Client: How does an antibody grip a surface where charges sit among greasy side chains? On the tautomerase PptA from Eubacteriales, my site mixes helical E32, K33, E36 and E40 with I29, V37 and I46, beside loop arginines R7 and R45.

The target is: MKLDCQRREIMPHVEIKCFPGRTEEQKQICAEKLTEVVAETLGCRISSVSIAIREIAEEDWKTEVWDREIVPAGENLYKKPGYSYE

My starting Fv is: VH: QVQLTESGPGLVAPSQSLSITCTVSGFPGTISMAHWVRQPPGKGLEWLVVIALLDNKLYNSALKSRLSISKDNSKSQVFLKMNSLQTDDTAMYYCARGLAMEYWGQGTTLTVSS VL: DIELTQSPATLSVTPGDSVSLSCRASQSELTDFHWYQQKSHESPRLLIKYASILHSGIPSRFSGSGSGTDFTLSINSVETEDFGMYFCQQDKLFIATFGGGTKLEIK

Backbone model:
């Protein structure tokens, strides 16, 4: 039996992978705004949200992101990219 | 660097309306998580309202019928309006922003007096 | 509606003393908790966010603890610049509530 019978909270973690070239200030602003949107739309505390930003070199994008994460996501890809590798 | 500056009328008669503006500088892009908070002389802080990035607006339930909030992202401004002012609405009015209200303006004084 | 009860209303101390300020919340579900300082004639400033995380630029003599509905702000070895008002704040899904405040004053 749980001693704290509070509603279980979801724990969103968002990982952004992108090419290099953005400043630390741009990344911080992105993280702040994204945290707000996630907390509001998914209905969780701000403190439950974590945002990581990882830079991936353009030459590695197909193998590290497209092939490993985007294509395999299948039905879990809630927003599709407007590009592809042919 | 982020700065918030409030501007308002200073002195207003009872039954009139308050309009105050918060100007945000040093925060590029769409205004996110902006609050209004007031403090009567010698008293504590009272939260009034927030406007979120997606324009959702949430109000202090006791004051909701008298409050409205809006923003103009192109001017980097947040606006508070409060109707039917009474003498106990006399206070310092602050804007604040951020996920934990990290940034506060210097405040603008409103006196409601005949 | 969230209610926050701060105690004591006033703390009179000598510089060098260590003190604890209490805040009790009526709710804990989907809530976040913060502490603010307000010196005379100044705007509030954030001290502690998410109950226990020290905000950037705040001296390490300040710390926060607690969970659920009971929260504590501790000041280890009070300095003369620390006198003023201390407010707790809780938010639930962007709706915020402040406590009534604790005045920290020189004895």
């Amino acid at each position: 039996m749980k001693l704290d019978c509070q509603r279980r909270e979801i724990m969103p973690h968002v990982e952004i992978k992108c090419f290099p070239g953005r400043t630390e200030e741009q990344k911080q602003i992105c993280a702040e705004k994204l945290t707000e949107v996630v907390a509001e739309t998914l209905g969780c505390r701000i403190s439950s949200v974590s945002i990581a930003i990882r830079e991936i070199a353009e030459e590695d994008w197909k193998t590290e992101v497209w092939d490993r994460e985007i294509v395999p996501a299948g039905e879990n890809l809630y927003k599709k990219p407007g590009y592809s590798y042919e | 660097q982020v700065q918030l500056t409030e501007s308002g009328p200073g002195l207003v008669a009872p039954s009139q309306s308050l309009s105050i503006t918060c100007t945000v500088s040093g925060f590029p892009g769409t205004i996110s998580m902006a609050h209004w908070v007031r403090q009567p002389p010698g008293k504590g802080l009272e939260w009034l309202v927030v406007i979120a990035l997606l324009d959702n607006k949430l109000y202090n339930s006791a004051l909701k019928s008298r409050l409205s909030i809006s923003k103009d992202n192109s001017k980097s401004q947040v606006f508070l309006k409060m109707n039917s002012l009474q003498t106990d609405d006399t206070a310092m009015y602050y804007c604040a922003r951020g996920l934990a209200m990290e940034y506060w303006g210097q405040g603008t004084t409103l006196t409601v007096s005949s | 509606d969230i209610e926050l009860t701060q105690s004591p209303a006033t703390l009179s101390v000598t510089p060098g003393d260590s003190v604890s300020l209490s805040c009790r919340a009526s709710q804990s579900e989907l809530t976040d908790f913060h502490w603010y300082q307000q010196k005379s004639h100044e705007s509030p400033r954030l001290l502690i966010k998410y109950a226990s995380i020290l905000h950037s630029g705040i001296p390490s003599r300040f710390s926060g603890s607690g969970s659920g509905t009971d929260f504590t702000l501790s000041i280890n070895s009070v300095e003369t610049e620390d006198f003023g008002m201390y407010f707790c704040q809780q938010d639930k899904l962007f709706i915020a509530t402040f406590g009534g405040g604790t005045k920290l004053e020189i004895k």

Consultant: It has to cover the nonpolar parts without stranding a charge. Every structure and verdict here comes from computation, with no affinity measured. H: and L: mark the antibody's heavy and light chains, each numbered sequentially, and unprefixed residues are the target's. Each round is compared with the parent sequence, the best design so far.

Client: What does L:K92D+L:L93Y do in the first round?

Consultant: In CDR-L3, L:K92 has no lasting target contact and L:L93 grazes C44. The pair ranks far worse. No reliable pose emerges, and losing such faint contacts does not explain why.

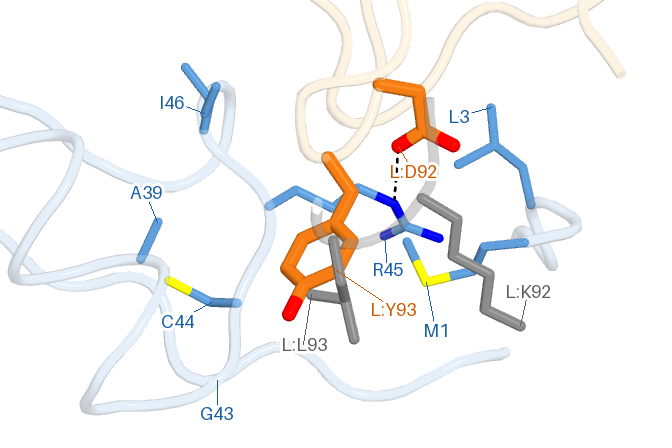
L:L93Y and L:K92D near A39, C44, R45 and I46, with old side chains gray, new ones orange and target residues blue. The close-ups each come from a single predicted structure, whose polar contacts are dashed; some don't hold up in repeat predictions, and the text doesn't count them.

Client: How about H:S32K+H:L99H?

Consultant: H:S32 brushes E32, K33 and E36, while H:L99 in CDR-H3 lies against E32, T35, E36 and I46. This is expected to reduce affinity sharply, and the pose is uncertain. Polar histidine may be a poor replacement for leucine, or lysine may crowd K33.

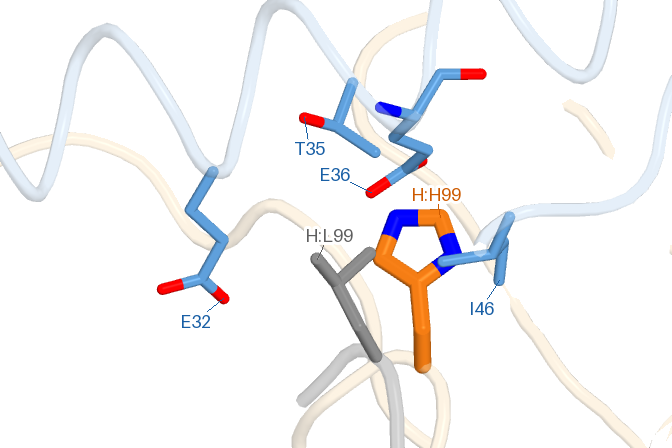
H:L99H with E32, T35, E36 and I46, superposed on the parent's pose.

Client: And L:Y50R+L:L93G?

Consultant: The L:Y50 ring in CDR-L2 covers I46 and S47, and L:L93 just reaches C44. By the score, the variant is far inferior. It cannot be placed with confidence, but a charged arginine plausibly makes a poor cover for isoleucine.

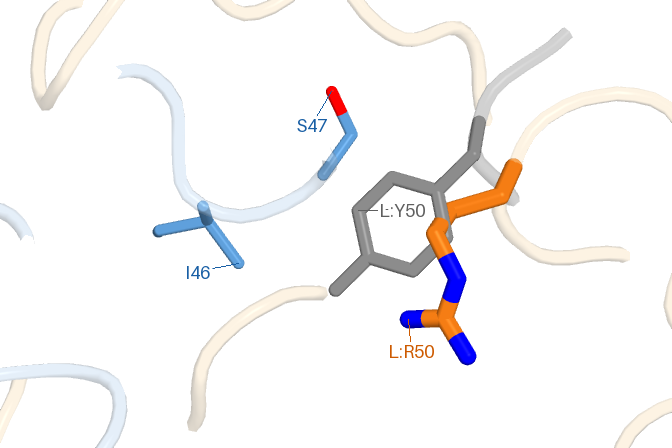
L:Y50R beside I46 and S47.

Client: What happens with H:T30Y+L:E29Y?

Consultant: H:T30 in CDR-H1 makes a backbone hydrogen bond with K33, and L:E29 in CDR-L1 skims R7. The mutations are computed to be strongly unfavorable. With no dependable pose, I cannot tell which is responsible.

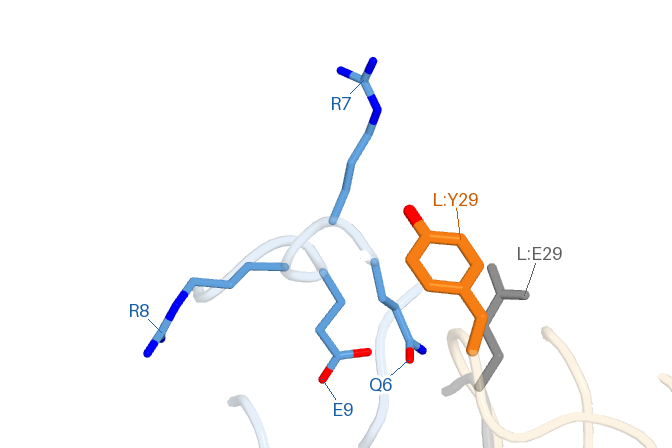
L:E29Y near Q6, R7, R8 and E9.

Client: Consider H:M33E+L:T31M.

Consultant: H:M33 rests on E36 and hydrogen-bonds to it through the backbone, while L:T31 grazes R45. This round ranks worse. The backbone bond survives and L:M31 still only grazes R45, but H:E33 puts a negative charge beside E36, and H:L99 loses contact with that glutamate. Repulsion is the likely cost.

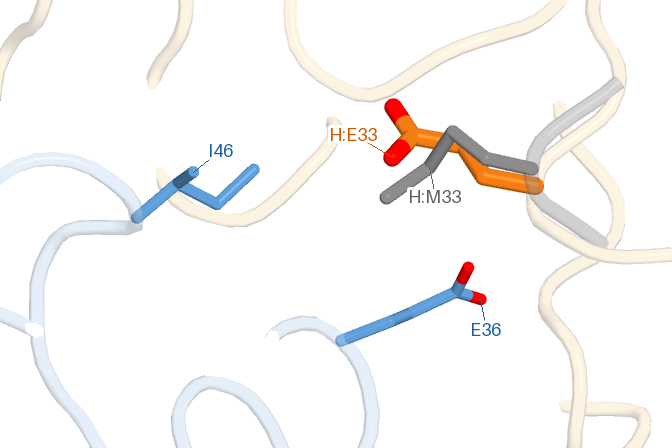
H:M33E with E36 and I46.

Client: What about H:L53N+L:T31Q?

Consultant: H:L53 in CDR-H2 leans on K33 and has a backbone hydrogen bond with E36; L:T31 is marginally in touch with R45. Predicted affinity falls steeply, with no convincing pose. Lysine has a long hydrocarbon stem, which leucine probably covers better than asparagine can.

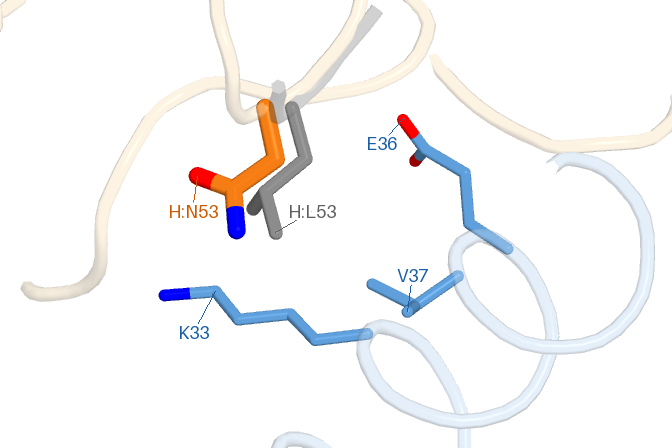
H:L53N with K33, E36 and V37, superposed on the parent's pose.

Client: Suppose the mutations are H:S32K+L:Y50Q.

Consultant: The serine lightly touches E32, K33 and E36, and the tyrosine sits over I46 and S47. The result is far inferior by the score, and its placement is unresolved. Lysine might pair with the glutamates, but it also risks repelling K33, while glutamine lacks the ring's broad face.

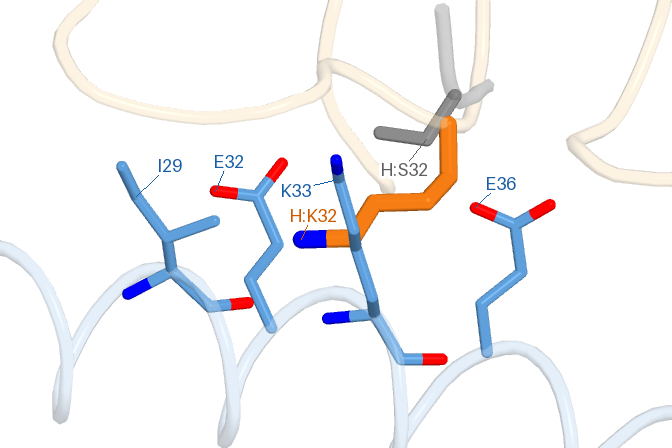
H:S32K with I29, E32, K33 and E36, superposed on the parent's pose.

Client: How does H:T30R+L:F94M fare?

Consultant: H:T30 has its backbone bond with K33, and L:F94 in CDR-L3 spans E36, E40 and I46. The pair is computed to be unfavorable, without a trustworthy pose. Flexible methionine may fill that space less well than a rigid ring, though the arginine could also be responsible.

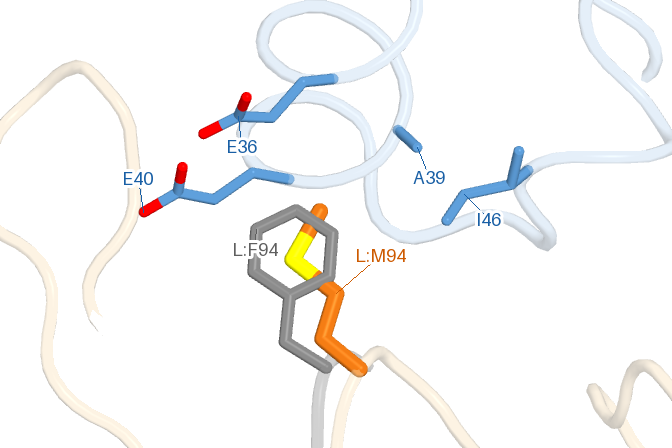
L:F94M among E36, A39, E40 and I46.

Client: And L:T31G+L:Y50L?

Consultant: L:T31 brushes R45, and L:Y50 contacts I46 and S47. It ranks worse, with the pose in doubt. Charged, polar and aliphatic replacements for L:Y50 have all lost ground, suggesting that the ring matters, although each came with another mutation.

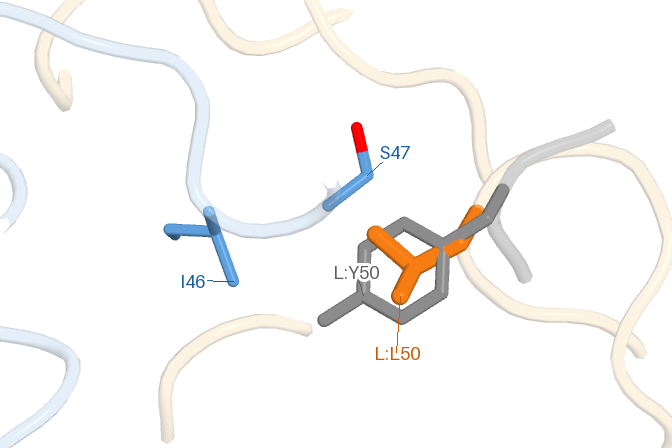
L:Y50L beside I46 and S47.

Client: What do you make of H:T30E+H:L53K?

Consultant: Both original residues meet K33, H:T30 by a backbone bond and H:L53 by packing, and H:L53 also bonds to E36. A large reduction in affinity is expected. No pose is secure, but the new lysine could set like charges together at K33.

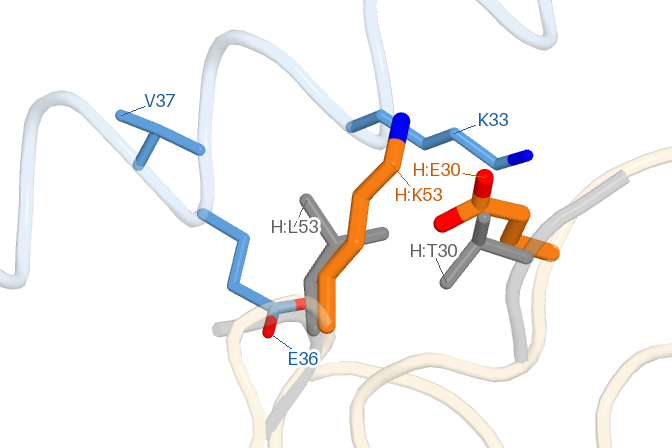
H:L53K and H:T30E with K33, E36 and V37, superposed on the parent's pose.

Client: Then H:L53E+L:D32N?

Consultant: Besides the H:L53 contacts with K33 and E36, this involves L:D32 in CDR-L1, which lies against R45 and hydrogen-bonds to S47 and the backbones of I46 and S47. The variant ranks far worse and has no credible pose. With both charges at H:53 faring badly, I suspect that spot prefers hydrocarbon. Neutralizing L:D32 may also weaken its bonds.

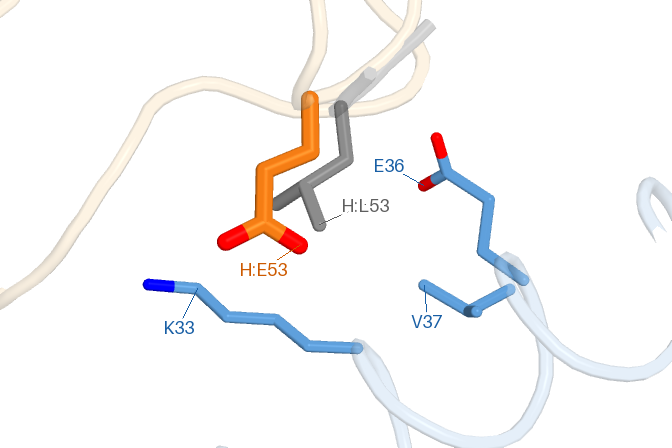
H:L53E with K33, E36 and V37, superposed on the parent's pose.

Client: What about H:A52L+L:K92D?

Consultant: H:A52 in CDR-H2 scarcely reaches E36 and E40, and L:K92 has no consistent partner. This is expected to enhance affinity, so it becomes the parent sequence. H:L52 packs against both glutamates, and L:D92 forms a salt bridge with R7. H:M33 also gains I46, while L:F94 trades E36 for A39. Filling a gap and complementing a charge could both help, but their shares cannot be separated.

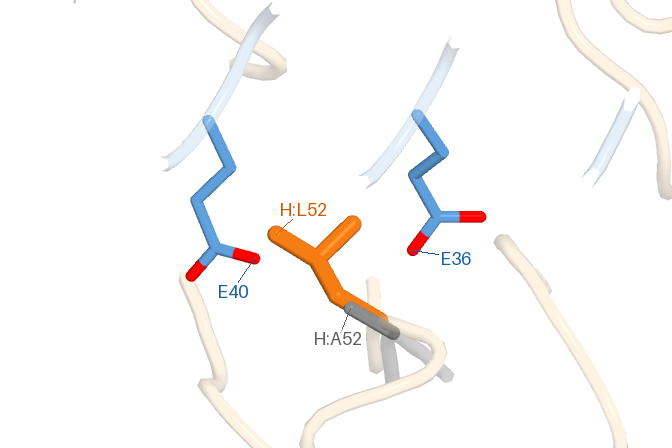
H:A52L against E36 and E40.

Client: On that parent, how is H:P28R+H:L99I?

Consultant: H:P28 in CDR-H1 rests on I29 and makes a backbone bond with K33; H:L99 touches E32, T35, E36 and I46. The mutations are computed to be highly unfavorable. H:R28 finds no stable partner, H:I99 keeps only I46, and H:F27 comes off I29, E32 and K33. New hydrogen bonds from H:S32 to E36 and from the H:L53 and H:L54 backbones to E40 apparently cannot repay that lost packing.

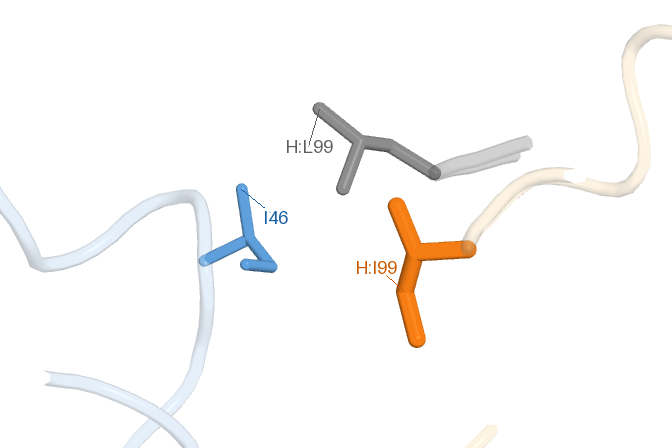
H:L99I near I46, with the parent superposed on the new pose.

Client: And H:S32P+L:L93Y?

Consultant: H:S32 skims E32, K33 and E36, while L:L93 brushes R7 and C44. The variant is superior by the score and becomes the parent sequence. H:P32 packs against K33, and L:Y93 hydrogen-bonds to the E40 backbone, although H:F27 loses E32, H:M33 loses I46 and H:L52 loses E36. Proline may suit the lysine stem and stiffen the loop. L:K92D and L:L93Y did badly together in the first round, so their effect seems to depend on the heavy-chain mutations now accompanying them.

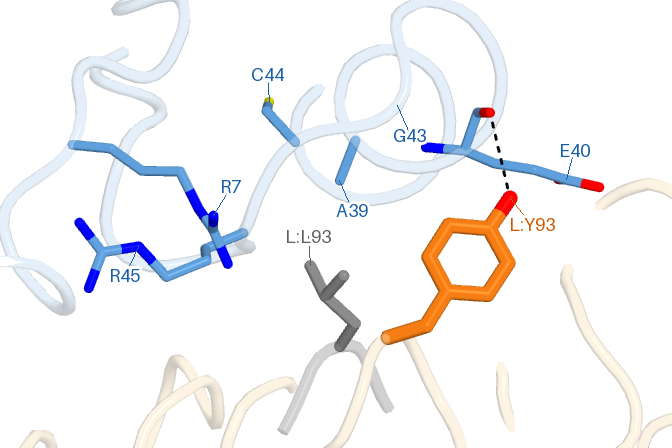
L:L93Y with R7, A39, E40, C44 and R45.

Client: What follows from H:T30P+L:E29V?

Consultant: H:T30 holds its backbone bond with K33, and L:E29 grazes R7. This ranks worse. Proline keeps the bond, but the light-chain contacts shift. L:V29 brushes R45, L:L30 packs against it, L:D92 forms a salt bridge with it, and L:Y93 bonds to E9. Meanwhile L:T31 loses a backbone bond with R45, and L:D32 loses its I46 backbone bond and S47 packing. Those losses probably outweigh the gains.

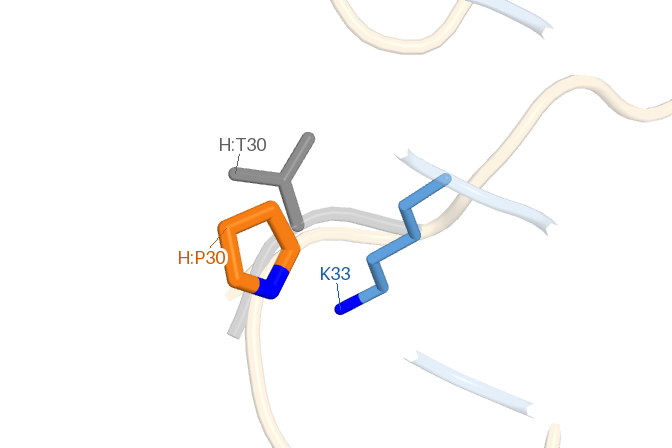
H:T30P beside K33.

Client: How about H:D55G+L:E29V?

Consultant: H:D55 in CDR-H2 has no persistent target contact, and L:E29 only skims R7. The pair is expected to reduce affinity. Glycine makes no steady contact either, and H:L53 gains packing on E36. L:V29, L:L30 and L:D92 again meet R45, with the same losses at L:T31 and L:D32. The repetition points toward L:E29V.

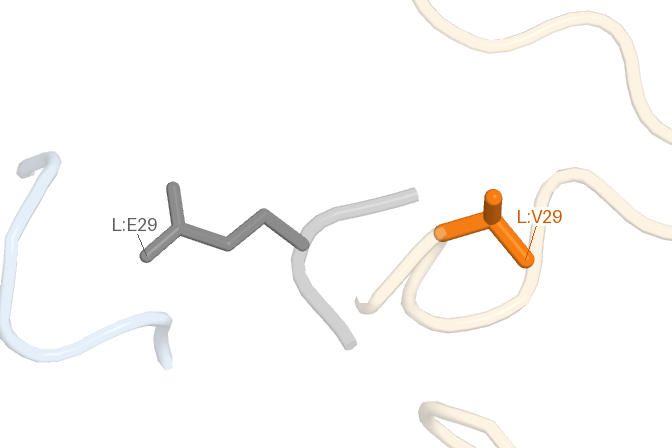
L:E29V, with the parent superposed on the new pose and no target residue near enough to draw.

Client: And L:E29V+L:T31V?

Consultant: L:E29 lies at the edge of R7, and L:T31 has its backbone bond with R45. By the score, this is inferior. The valines merely brush R45 and S47, respectively. H:M33, H:L53 and L:L30 gain packing, but L:D32 loses its bonds to the I46 and S47 backbones and its S47 packing. L:E29 may help position this loop despite hardly touching the target.

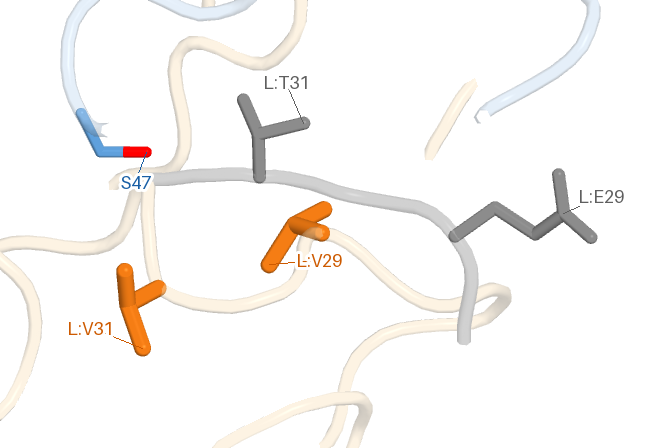
L:T31V and L:E29V near S47, with the parent superposed on the new pose.

Client: What does H:L53V+H:L54F do?

Consultant: H:L53 engages K33 and E36, while neighboring H:L54 sits on V37. It ranks far worse, leaving no reliable pose. Both replacements are hydrophobic, so shape may matter too: valine could fall short of K33, or phenylalanine could crowd V37.

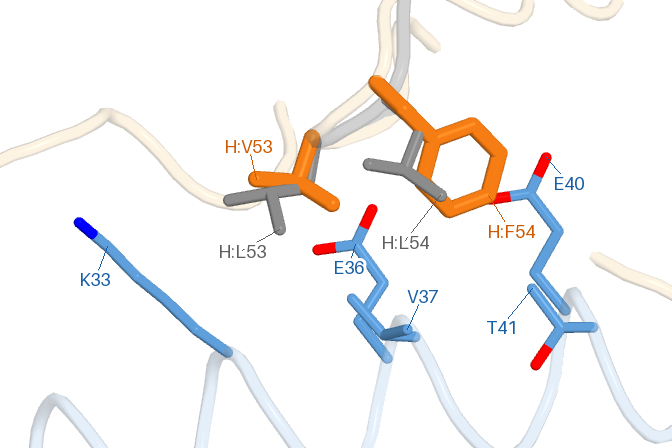
H:L53V and H:L54F with K33, E36, V37, E40 and T41, superposed on the parent's pose.

Client: Which design is best overall?

Consultant: The one carrying H:S32P+H:A52L+L:K92D+L:L93Y ranks far better than the start, though its predicted interface is only moderately confident.

Its sequence is: VH: QVQLTESGPGLVAPSQSLSITCTVSGFPGTIPMAHWVRQPPGKGLEWLVVILLLDNKLYNSALKSRLSISKDNSKSQVFLKMNSLQTDDTAMYYCARGLAMEYWGQGTTLTVSS VL: DIELTQSPATLSVTPGDSVSLSCRASQSELTDFHWYQQKSHESPRLLIKYASILHSGIPSRFSGSGSGTDFTLSINSVETEDFGMYFCQQDDYFIATFGGGTKLEIK

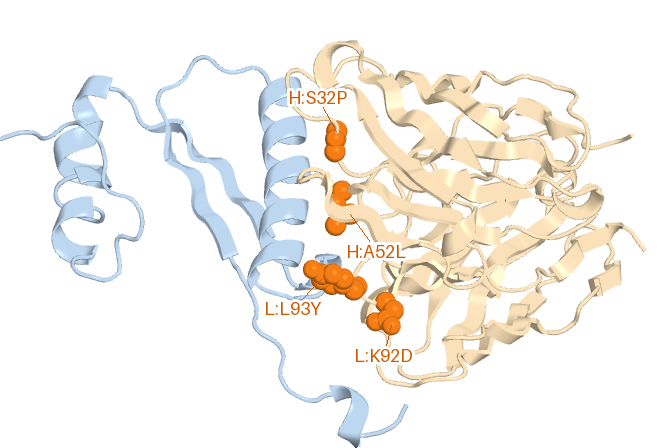
The whole final complex, with the target pale blue, the binder pale orange and side chains that differ from the start as orange spheres.

Client: So what does this target want from a binder?

Consultant: The predictions favor nonpolar cover along the helix, even over its charged residues. H:F27 covers I29 and K33, H:P32 and H:L53 also cover K33, H:M33 meets E36, H:L54 meets V37, and H:L52 meets E40. Backbone bonds from H:P28 and H:T30 to K33, and from H:M33 and H:L53 to E36, secure that layer. Around I46, they favor leucine at H:99 and aromatic rings at L:50 and L:94.

Polar groups belong where they have partners: H:R97 with E32, H:N56 with E40, L:Y93 with the E40 backbone, and L:D32 with S47 and the adjoining backbone. Aspartate at L:92 suits the nearby arginines, although its R7 salt bridge is not among the final contacts.

The predictions disfavor an acid at H:33 beside E36, lysine at H:32, replacing H:L53, H:L99 or L:Y50, and mutations that loosen H:F27 or L:D32, as L:E29V appears to do for the latter. Since every round pairs two mutations, these preferences are inferences. The gains come where faint contacts are built up and the main anchors stay in place.